Comparing antibody Fv variants against an excisionase family protein

The target is a DNA binding domain-containing protein of the excisionase family, from Alphaproteobacteria.

Target sequence: MTDFNKTQSPIAVSPNEAARLAGVGRTTLYAALATGELKSLKIGTRRLIKVTAIHDWLQLNEQRNGG

Starting Fv, with the heavy and light chains each numbered sequentially: VH: QVQLVQSGAEVKKPGSSVKVSCKASGYTFDKYAYSWVRQAPGQGLEYLGIIMAEFGEAQYNEKFKGRVTITADKSTSTAYMELSSLRSEDTAVYYCAREQGDDGSLYSEKNVWGQGTMVTVSS VL: DVVMTQSPLSLPVTLGQPASISCRSSQSLEGRNGDNVLYWFQQRPGQSPRRLIYKASNRDSGVPDRFSGSGSGTDFTLKISRVEAEDVGVYYCMQKLQLPLTFGQGTKLEIK

Predicted starting complex, target first:
């Protein structure tokens, strides 16, 4: 009935979760990491993507595609 | 000393496969992506694909449509490119190159290329 | 795919004279932060490619200051202010805005 986990928004997520949140396939997400167009950071051995970086990346692609 | 050292030259028959290795030294291998580029004799540079060593996730140039497999082995700090169903037009020097690291900053990321591996495909 | 077009494809130059190589992309190379994700490589005879310029205008470490890059959007230029004998080779532009990575056809610089 209730899914309280859906109301929580982490500040940073794994690459796989970033793909899910952005609504793209893994291939598209990892391509953006490989080119550096999707900003990420490391904390220890973990690669993280800030939710704000996902938003900025989607905005950039919206500009290029013209909608 | 940061370097990429590739496996030696290969002579192959049409229809066979070749697997070229690219061993990294002098830095943390799995912090970077690795691209593969080839150059046919007298021709320009042609991109084959890229792998993010951290994740083992590879992306391919669709021109090669399933003939290319790119992998990375963190335990040996080595990237691999395998090209199957070889044809005479696959005769080329094959290069690996280190791409930028985890933050997208190009100022701190030296561009490093392997020495190249000549692959000759002939009957 | 982003198409990269270089001109000229053959560039004979007198020692000590300037050289200029043009690269056009089929779409803007402006990436995040406003950077133009365009690179210049030099390939001397018998050698691996070597990066000269990253992000359109930044010289790589160890590249002589006679090399400079400029341009934005879709139009880019590599300049050599005074060509030296060691500058002989083929020069390539490359975009890294999106995959697949794509190169220009190459410009062969020769001393005449």

All structures here are computed rather than measured, and each mutation's effect is inferred from how a prediction rates the interface.

1. What happens with light L99M, which replaces a CDR-L3 leucine resting against A31 and T35 on a target helix? The variant comes out far behind in the prediction, so the starting design remains the reference, the best so far on which each step builds. The methionine variant cannot be placed reliably on the target. This spot may need leucine's compact, branched shape, but there are no new contacts to confirm that.

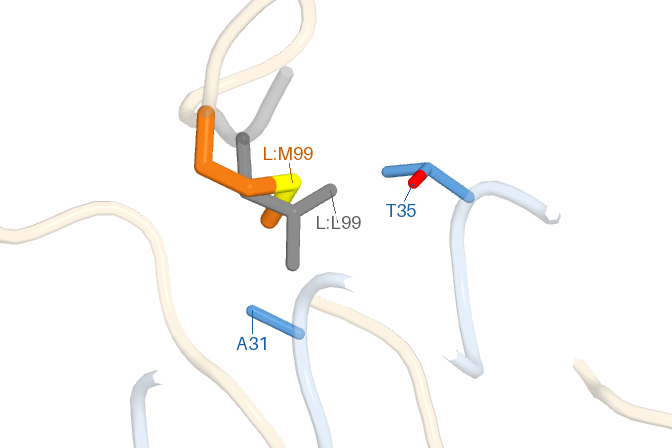
Light L99M, overlaid on the reference pose beside target A31 and T35, with the old side chain gray, the new one orange and target residues blue. Each close-up shows one of several predicted models, with close polar atoms joined by dashes; some don't hold up in repeat predictions, and the text doesn't count them.

2. In CDR-H2, heavy E57 forms a salt bridge with target R26 and leans on target Y30, so how does heavy E57V fare? It is predicted to be harmful and is dropped. Valine still touches Y30 but cannot pair with the arginine, and its small nonpolar surface probably offers too little in exchange.

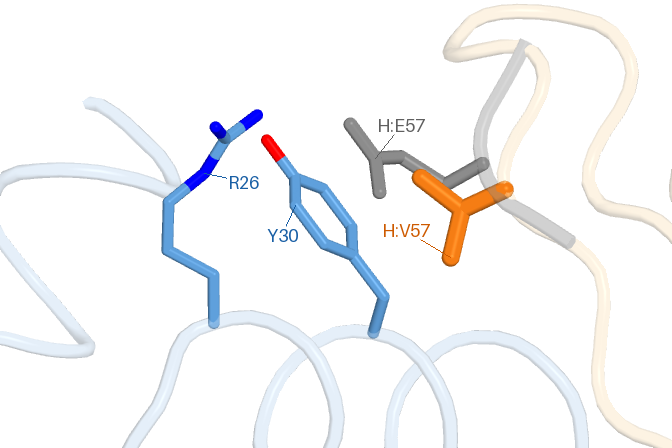
Heavy E57V beside target R26 and Y30.

3. Heavy F55 lies against target P15, Y30 and R47; what does trading its ring for an acid, heavy F55E, do? The mutation is computed to be favorable and enters the reference. Glutamate gives up P15, stays against Y30 and R47, and forms a salt bridge with R47, which heavy M52 now touches too. The likely gain is a negative partner for the arginine's positive charge.

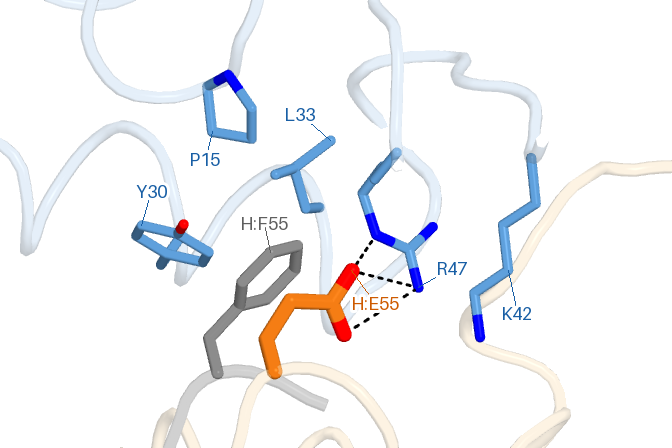
Heavy F55E among target P15, Y30, L33, K42 and R47.

4. What should we expect from heavy A33H, at a CDR-H1 alanine with no lasting contact to the target? It comes out ahead in the prediction and is carried forward. Histidine reaches target A34, while heavy E55 slips off target Y30. The larger side chain plausibly fills space beside the helix that alanine leaves empty.

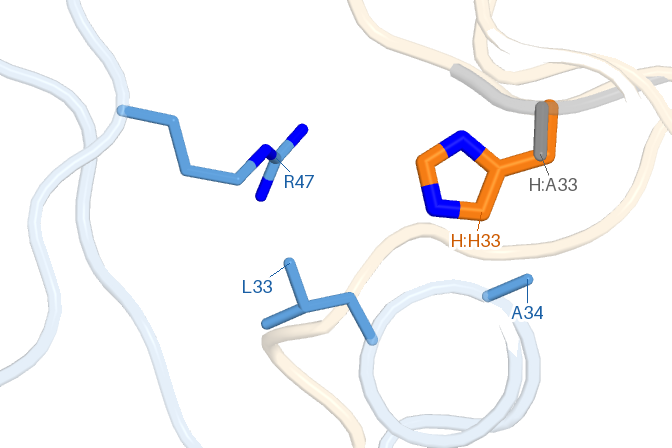
Heavy A33H near target L33, A34 and R47.

5. How does the interface respond to light L97F, where the CDR-L3 leucine touches target E37 and R64? The computed effect is unfavorable, and leucine stays. Phenylalanine keeps only R64, and a contact between heavy I50 and target A34 also disappears. Perhaps the rigid ring fits awkwardly enough to shift the Fv.

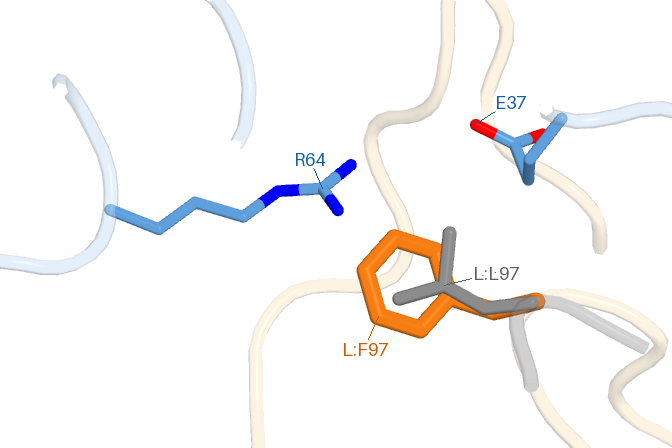
Light L97F beside target E37 and R64.

6. Light G31, in CDR-L1, only grazes target E37, L60 and R64, so what comes of light G31W? The prediction puts it far behind, leaving the reference unchanged. No dependable binding arrangement emerges. Tryptophan may be too large, or the loop may need glycine's backbone freedom, but contacts cannot settle the matter.

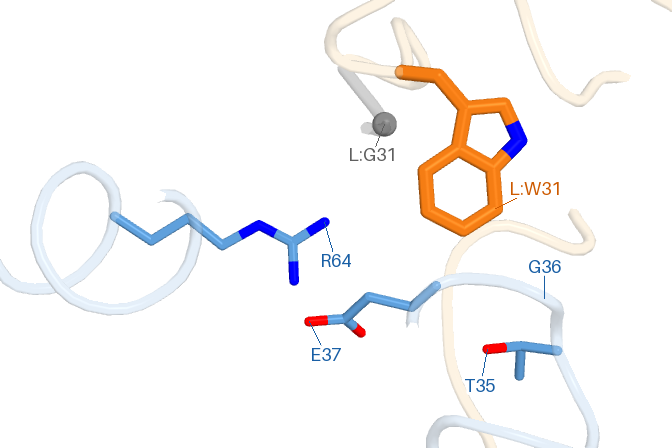
Light G31W with target T35, G36, E37 and R64.

7. What about heavy E55D + light L97K, which shortens the acid paired with target R47 and replaces the leucine against target E37 and R64? Together they are predicted to be harmless, but with no gain neither is kept. Aspartate bridges to both target K42 and R47, while lysine merely brushes target T35, E37 and R64. Heavy D30, I50 and E54 lose their contacts with target K42, A34 and T45, respectively. Gains and losses may cancel, though neither mutation can be judged alone.

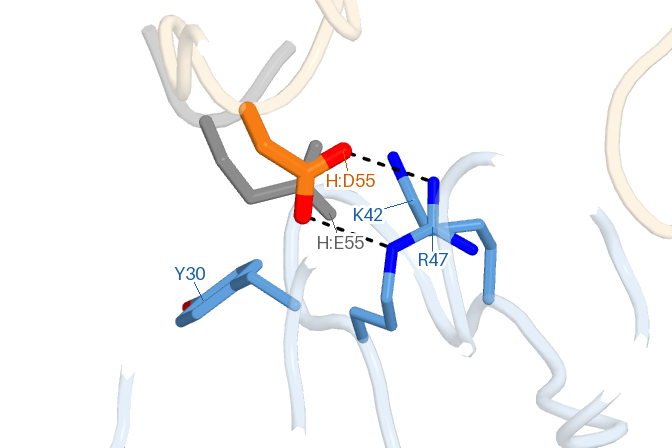
Heavy E55D with target Y30, K42 and R47.

8. Back at the glutamate that pairs with target R26 and touches target Y30, where does heavy E57I land? It comes out about level with the reference, which keeps E57. Isoleucine retains Y30 without the salt bridge, just as valine does, so the contacts do not explain their different outcomes. An extra carbon may improve packing, or the changed reference may matter. Evidently the salt bridge is not indispensable.

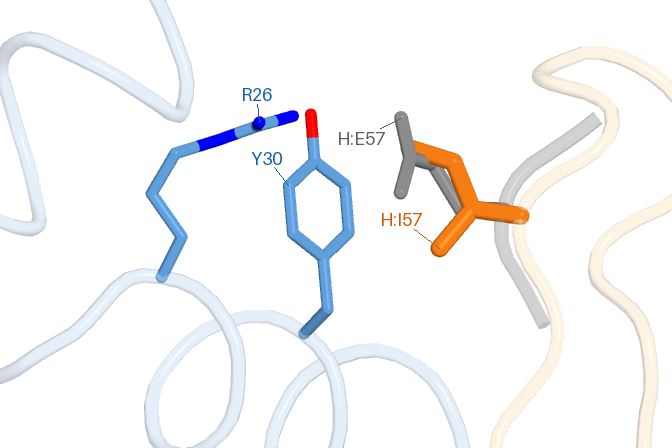
Heavy E57I next to target R26 and Y30.

9. Light R32 hydrogen bonds to the backbone of target G36, makes a backbone hydrogen bond with target E37, and lies along target E37 and K39; what follows from reversing its charge with light R32E? This is predicted to be very harmful, and arginine is retained. Glutamate sits instead against target D56 and L60, close to the aspartate's like charge. Light E30 loses its backbone hydrogen bond with target R64, and light L97 leaves E37. Arginine seems to hold CDR-L1 in register with the target loop.

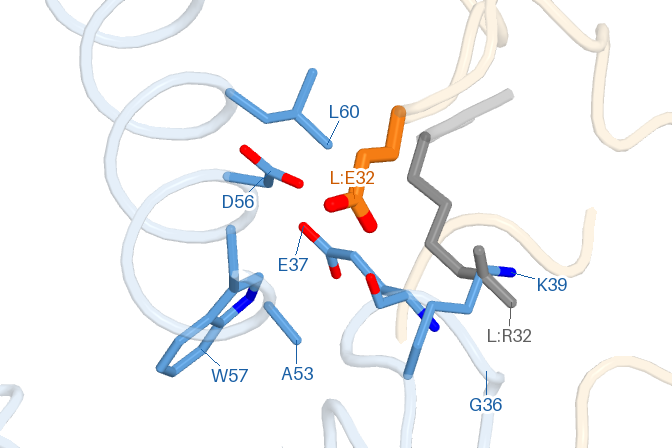
Light R32E with target G36, E37, K39, D56 and L60.

10. How does light R32H + K96W do, changing that same loop-binding arginine along with a CDR-L3 lysine that touches target T35? The pair falls far behind in the prediction and is discarded. Histidine stays against target E37 and K39 and bonds to the E37 backbone, but the bond to target G36 is gone. Tryptophan keeps T35 and adds a hydrogen bond to its backbone. Heavy D102 gains a salt bridge with target K42, while heavy I50 leaves target A34. Losing the arginine may outweigh the additions, although the tryptophan could also be responsible.

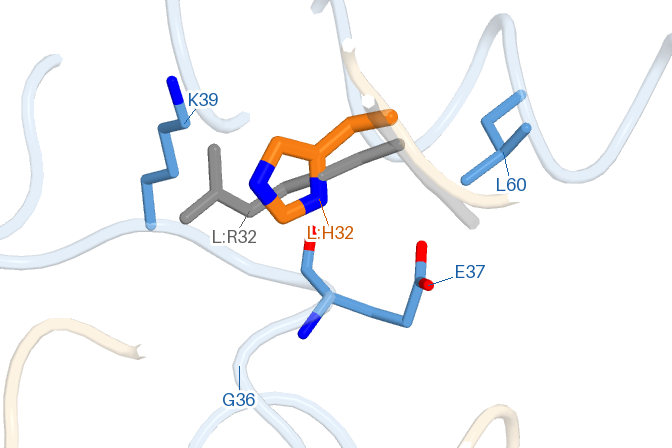
Light R32H near target G36, E37, K39 and L60.

11. Where does heavy E55R take us, replacing the glutamate that rests on target R47 and pairs with it? It is computed to be strongly unfavorable, so E55 stays. The prediction finds no trustworthy placement for this variant. Repulsion between the two arginines is a reasonable inference, consistent with the acids faring well at this position.

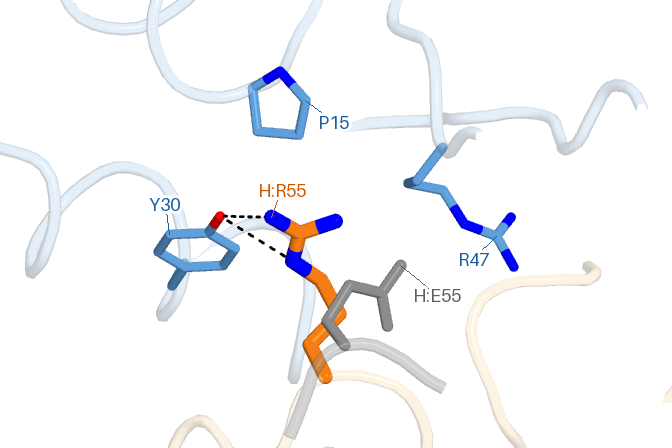
Heavy E55R with target P15, Y30 and R47.

12. In CDR-H3, heavy D102 forms a salt bridge with target R47, while light L99 covers target A31 and T35; what is the effect of heavy D102K + light L99E? The variant trails by a wide margin in the prediction and is set aside. Lysine brings positive charge close to R47, and glutamate holds only A31. The heavy D30, I50 and E54 contacts lost in step 7 vanish here too. Charge repulsion and an acid on a largely nonpolar patch could each contribute.

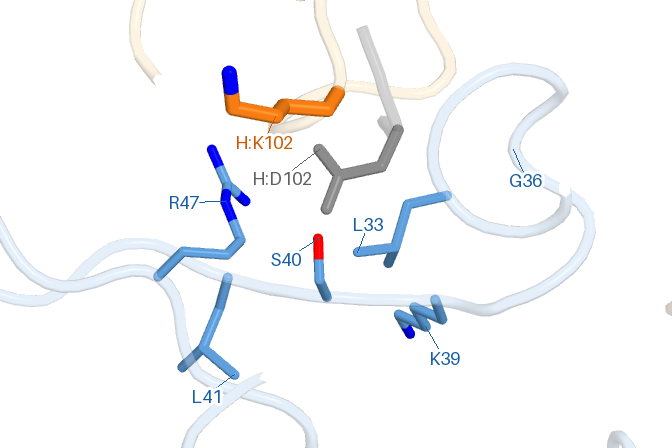
Heavy D102K amid target L33, G36, K39, S40, L41 and R47.

13. What do we get from heavy D30S + D102F, when the first aspartate has a backbone hydrogen bond with target K42 and the second pairs with target R47? The combination is predicted to be helpful, and both mutations join the reference. Serine makes no stable contact, while phenylalanine settles against target L33 and R47. New salt bridges link heavy E54 to R47 and heavy E55 to K42, though heavy I50, M52 and E54 stop touching target A34, R47 and T45, respectively. The ring may add nonpolar packing while CDR-H2 takes over the charge pairing, but the credit belongs to the pair.

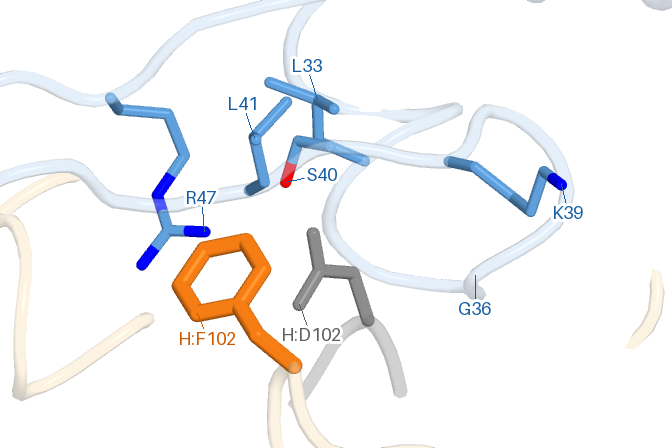
Heavy D102F amid target L33, G36, K39, S40, L41 and R47.

14. What if heavy E57G removes the side chain that meets target R26 and Y30? The variant comes out behind in the prediction, and the reference stands. Glycine makes no consistent contact, and heavy E55 loses its bridge to target K42. With both charge pairing and packing gone, the loop probably has less support.

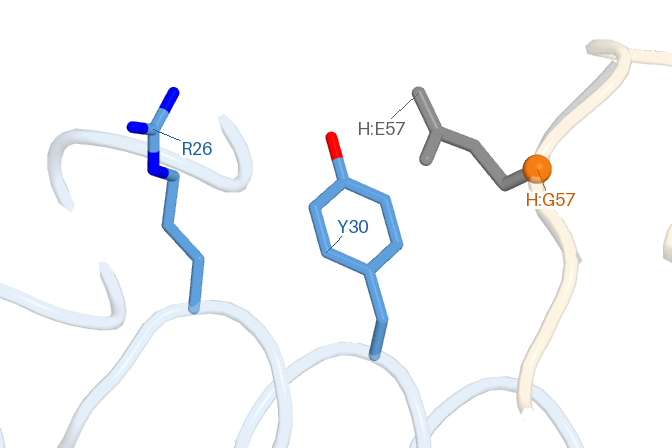
Heavy E57G near target R26 and Y30.

15. Heavy H33 touches target A34, and heavy F102 sits against target L33 and R47, so how does heavy H33I + F102Y compare? It is computed to be highly unfavorable, and neither mutation is adopted. Isoleucine still reaches A34, but tyrosine only skims target L33, G36, S40 and R47. Both salt bridges gained in step 13 disappear, although heavy M52 regains R47 and light R32 is no longer near the like charge of target K39. The added hydroxyl may unseat the ring, but this step cannot separate that from the loss of histidine.

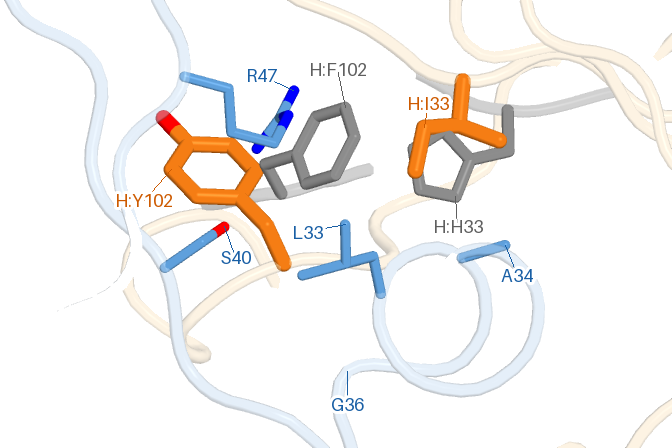
Heavy H33I + F102Y with target L33, A34, G36, S40 and R47.

16. What does light G31R do at the glycine that lightly brushes target E37, L60 and R64? The mutation is predicted to be harmful, so glycine remains. Arginine bonds to the backbone of target T35 and touches target G36, but approaches the positive target K39. Meanwhile light E30 and R32 lose their hydrogen bonds to R64, G36 and E37. A large side chain here appears to cost its neighbors more than it contributes.

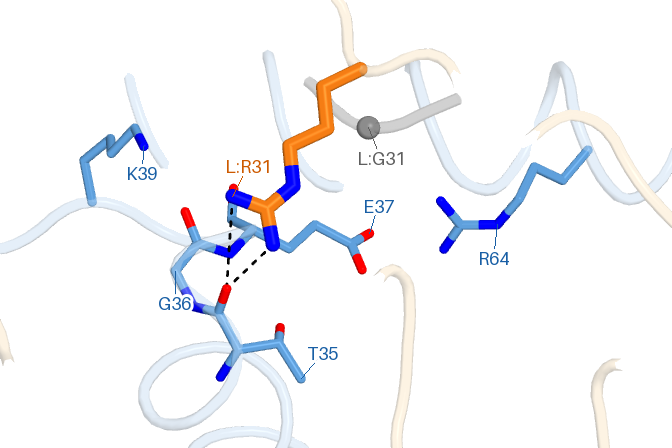
Light G31R among target T35, G36, E37, K39 and R64.

17. How does heavy E57F turn out, putting a ring in place of the glutamate that bridges to target R26 and leans on target Y30? The prediction places it behind the reference, and it is not kept. Phenylalanine touches both residues but forms no salt bridge. Heavy Q59 loses Y30 and its hydrogen bond to the backbone of target T27, and heavy E55 loses its bridge to target K42. The bulky ring probably disturbs the rest of CDR-H2.

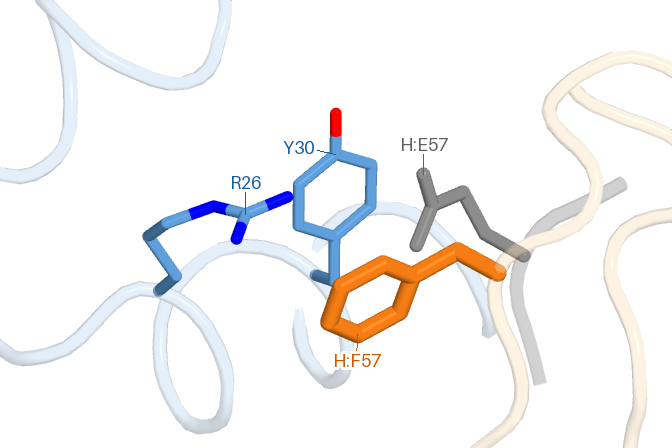
Heavy E57F beside target R26 and Y30.

The best design overall is the reference from step 13, carrying heavy D30S + A33H + F55E + D102F with the light chain unchanged. It comes out far ahead of the start in the prediction, with a confidently modelled interface.

Final sequence: VH: QVQLVQSGAEVKKPGSSVKVSCKASGYTFSKYHYSWVRQAPGQGLEYLGIIMAEEGEAQYNEKFKGRVTITADKSTSTAYMELSSLRSEDTAVYYCAREQGFDGSLYSEKNVWGQGTMVTVSS VL: DVVMTQSPLSLPVTLGQPASISCRSSQSLEGRNGDNVLYWFQQRPGQSPRRLIYKASNRDSGVPDRFSGSGSGTDFTLKISRVEAEDVGVYYCMQKLQLPLTFGQGTKLEIK

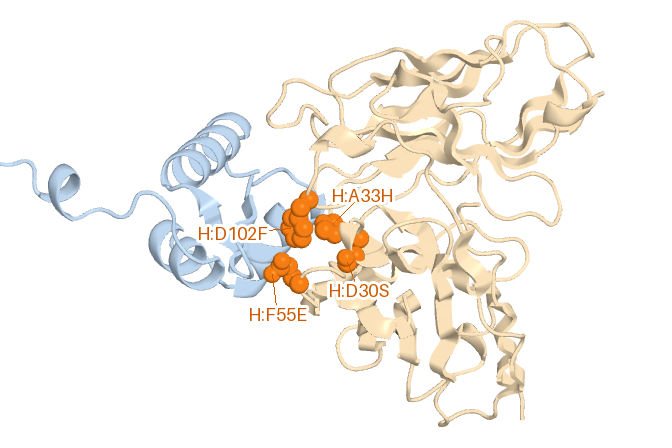
The final complex, with the target pale blue, the binder pale orange and the side chains that differ from the start as orange spheres.

What, then, does this target want from a binder? The predictions favor acids at heavy 54 and 55, facing target K42 and R47. Along the target helix they favor close packing: heavy M52 on Y30, L33 and A34, heavy H33 on A34, and light L99 on A31 and T35, with heavy Q59 bonding to the T27 backbone. Heavy F102 covers target L33 and R47, though its predicted benefit is seen only together with heavy D30S. At heavy 57, glutamate suits target R26 and Y30, and isoleucine is tolerated.

On the light chain, the predictions favor arginine at 32 against the target loop around G36 and E37, glycine at 31, and light E30 and L97 reaching target R64. They argue against large residues at light 31, an acid at light 32, phenylalanine at light 97 and methionine at light 99. On the heavy chain, they discourage positive charge near target R47, and valine, glycine or phenylalanine at heavy 57.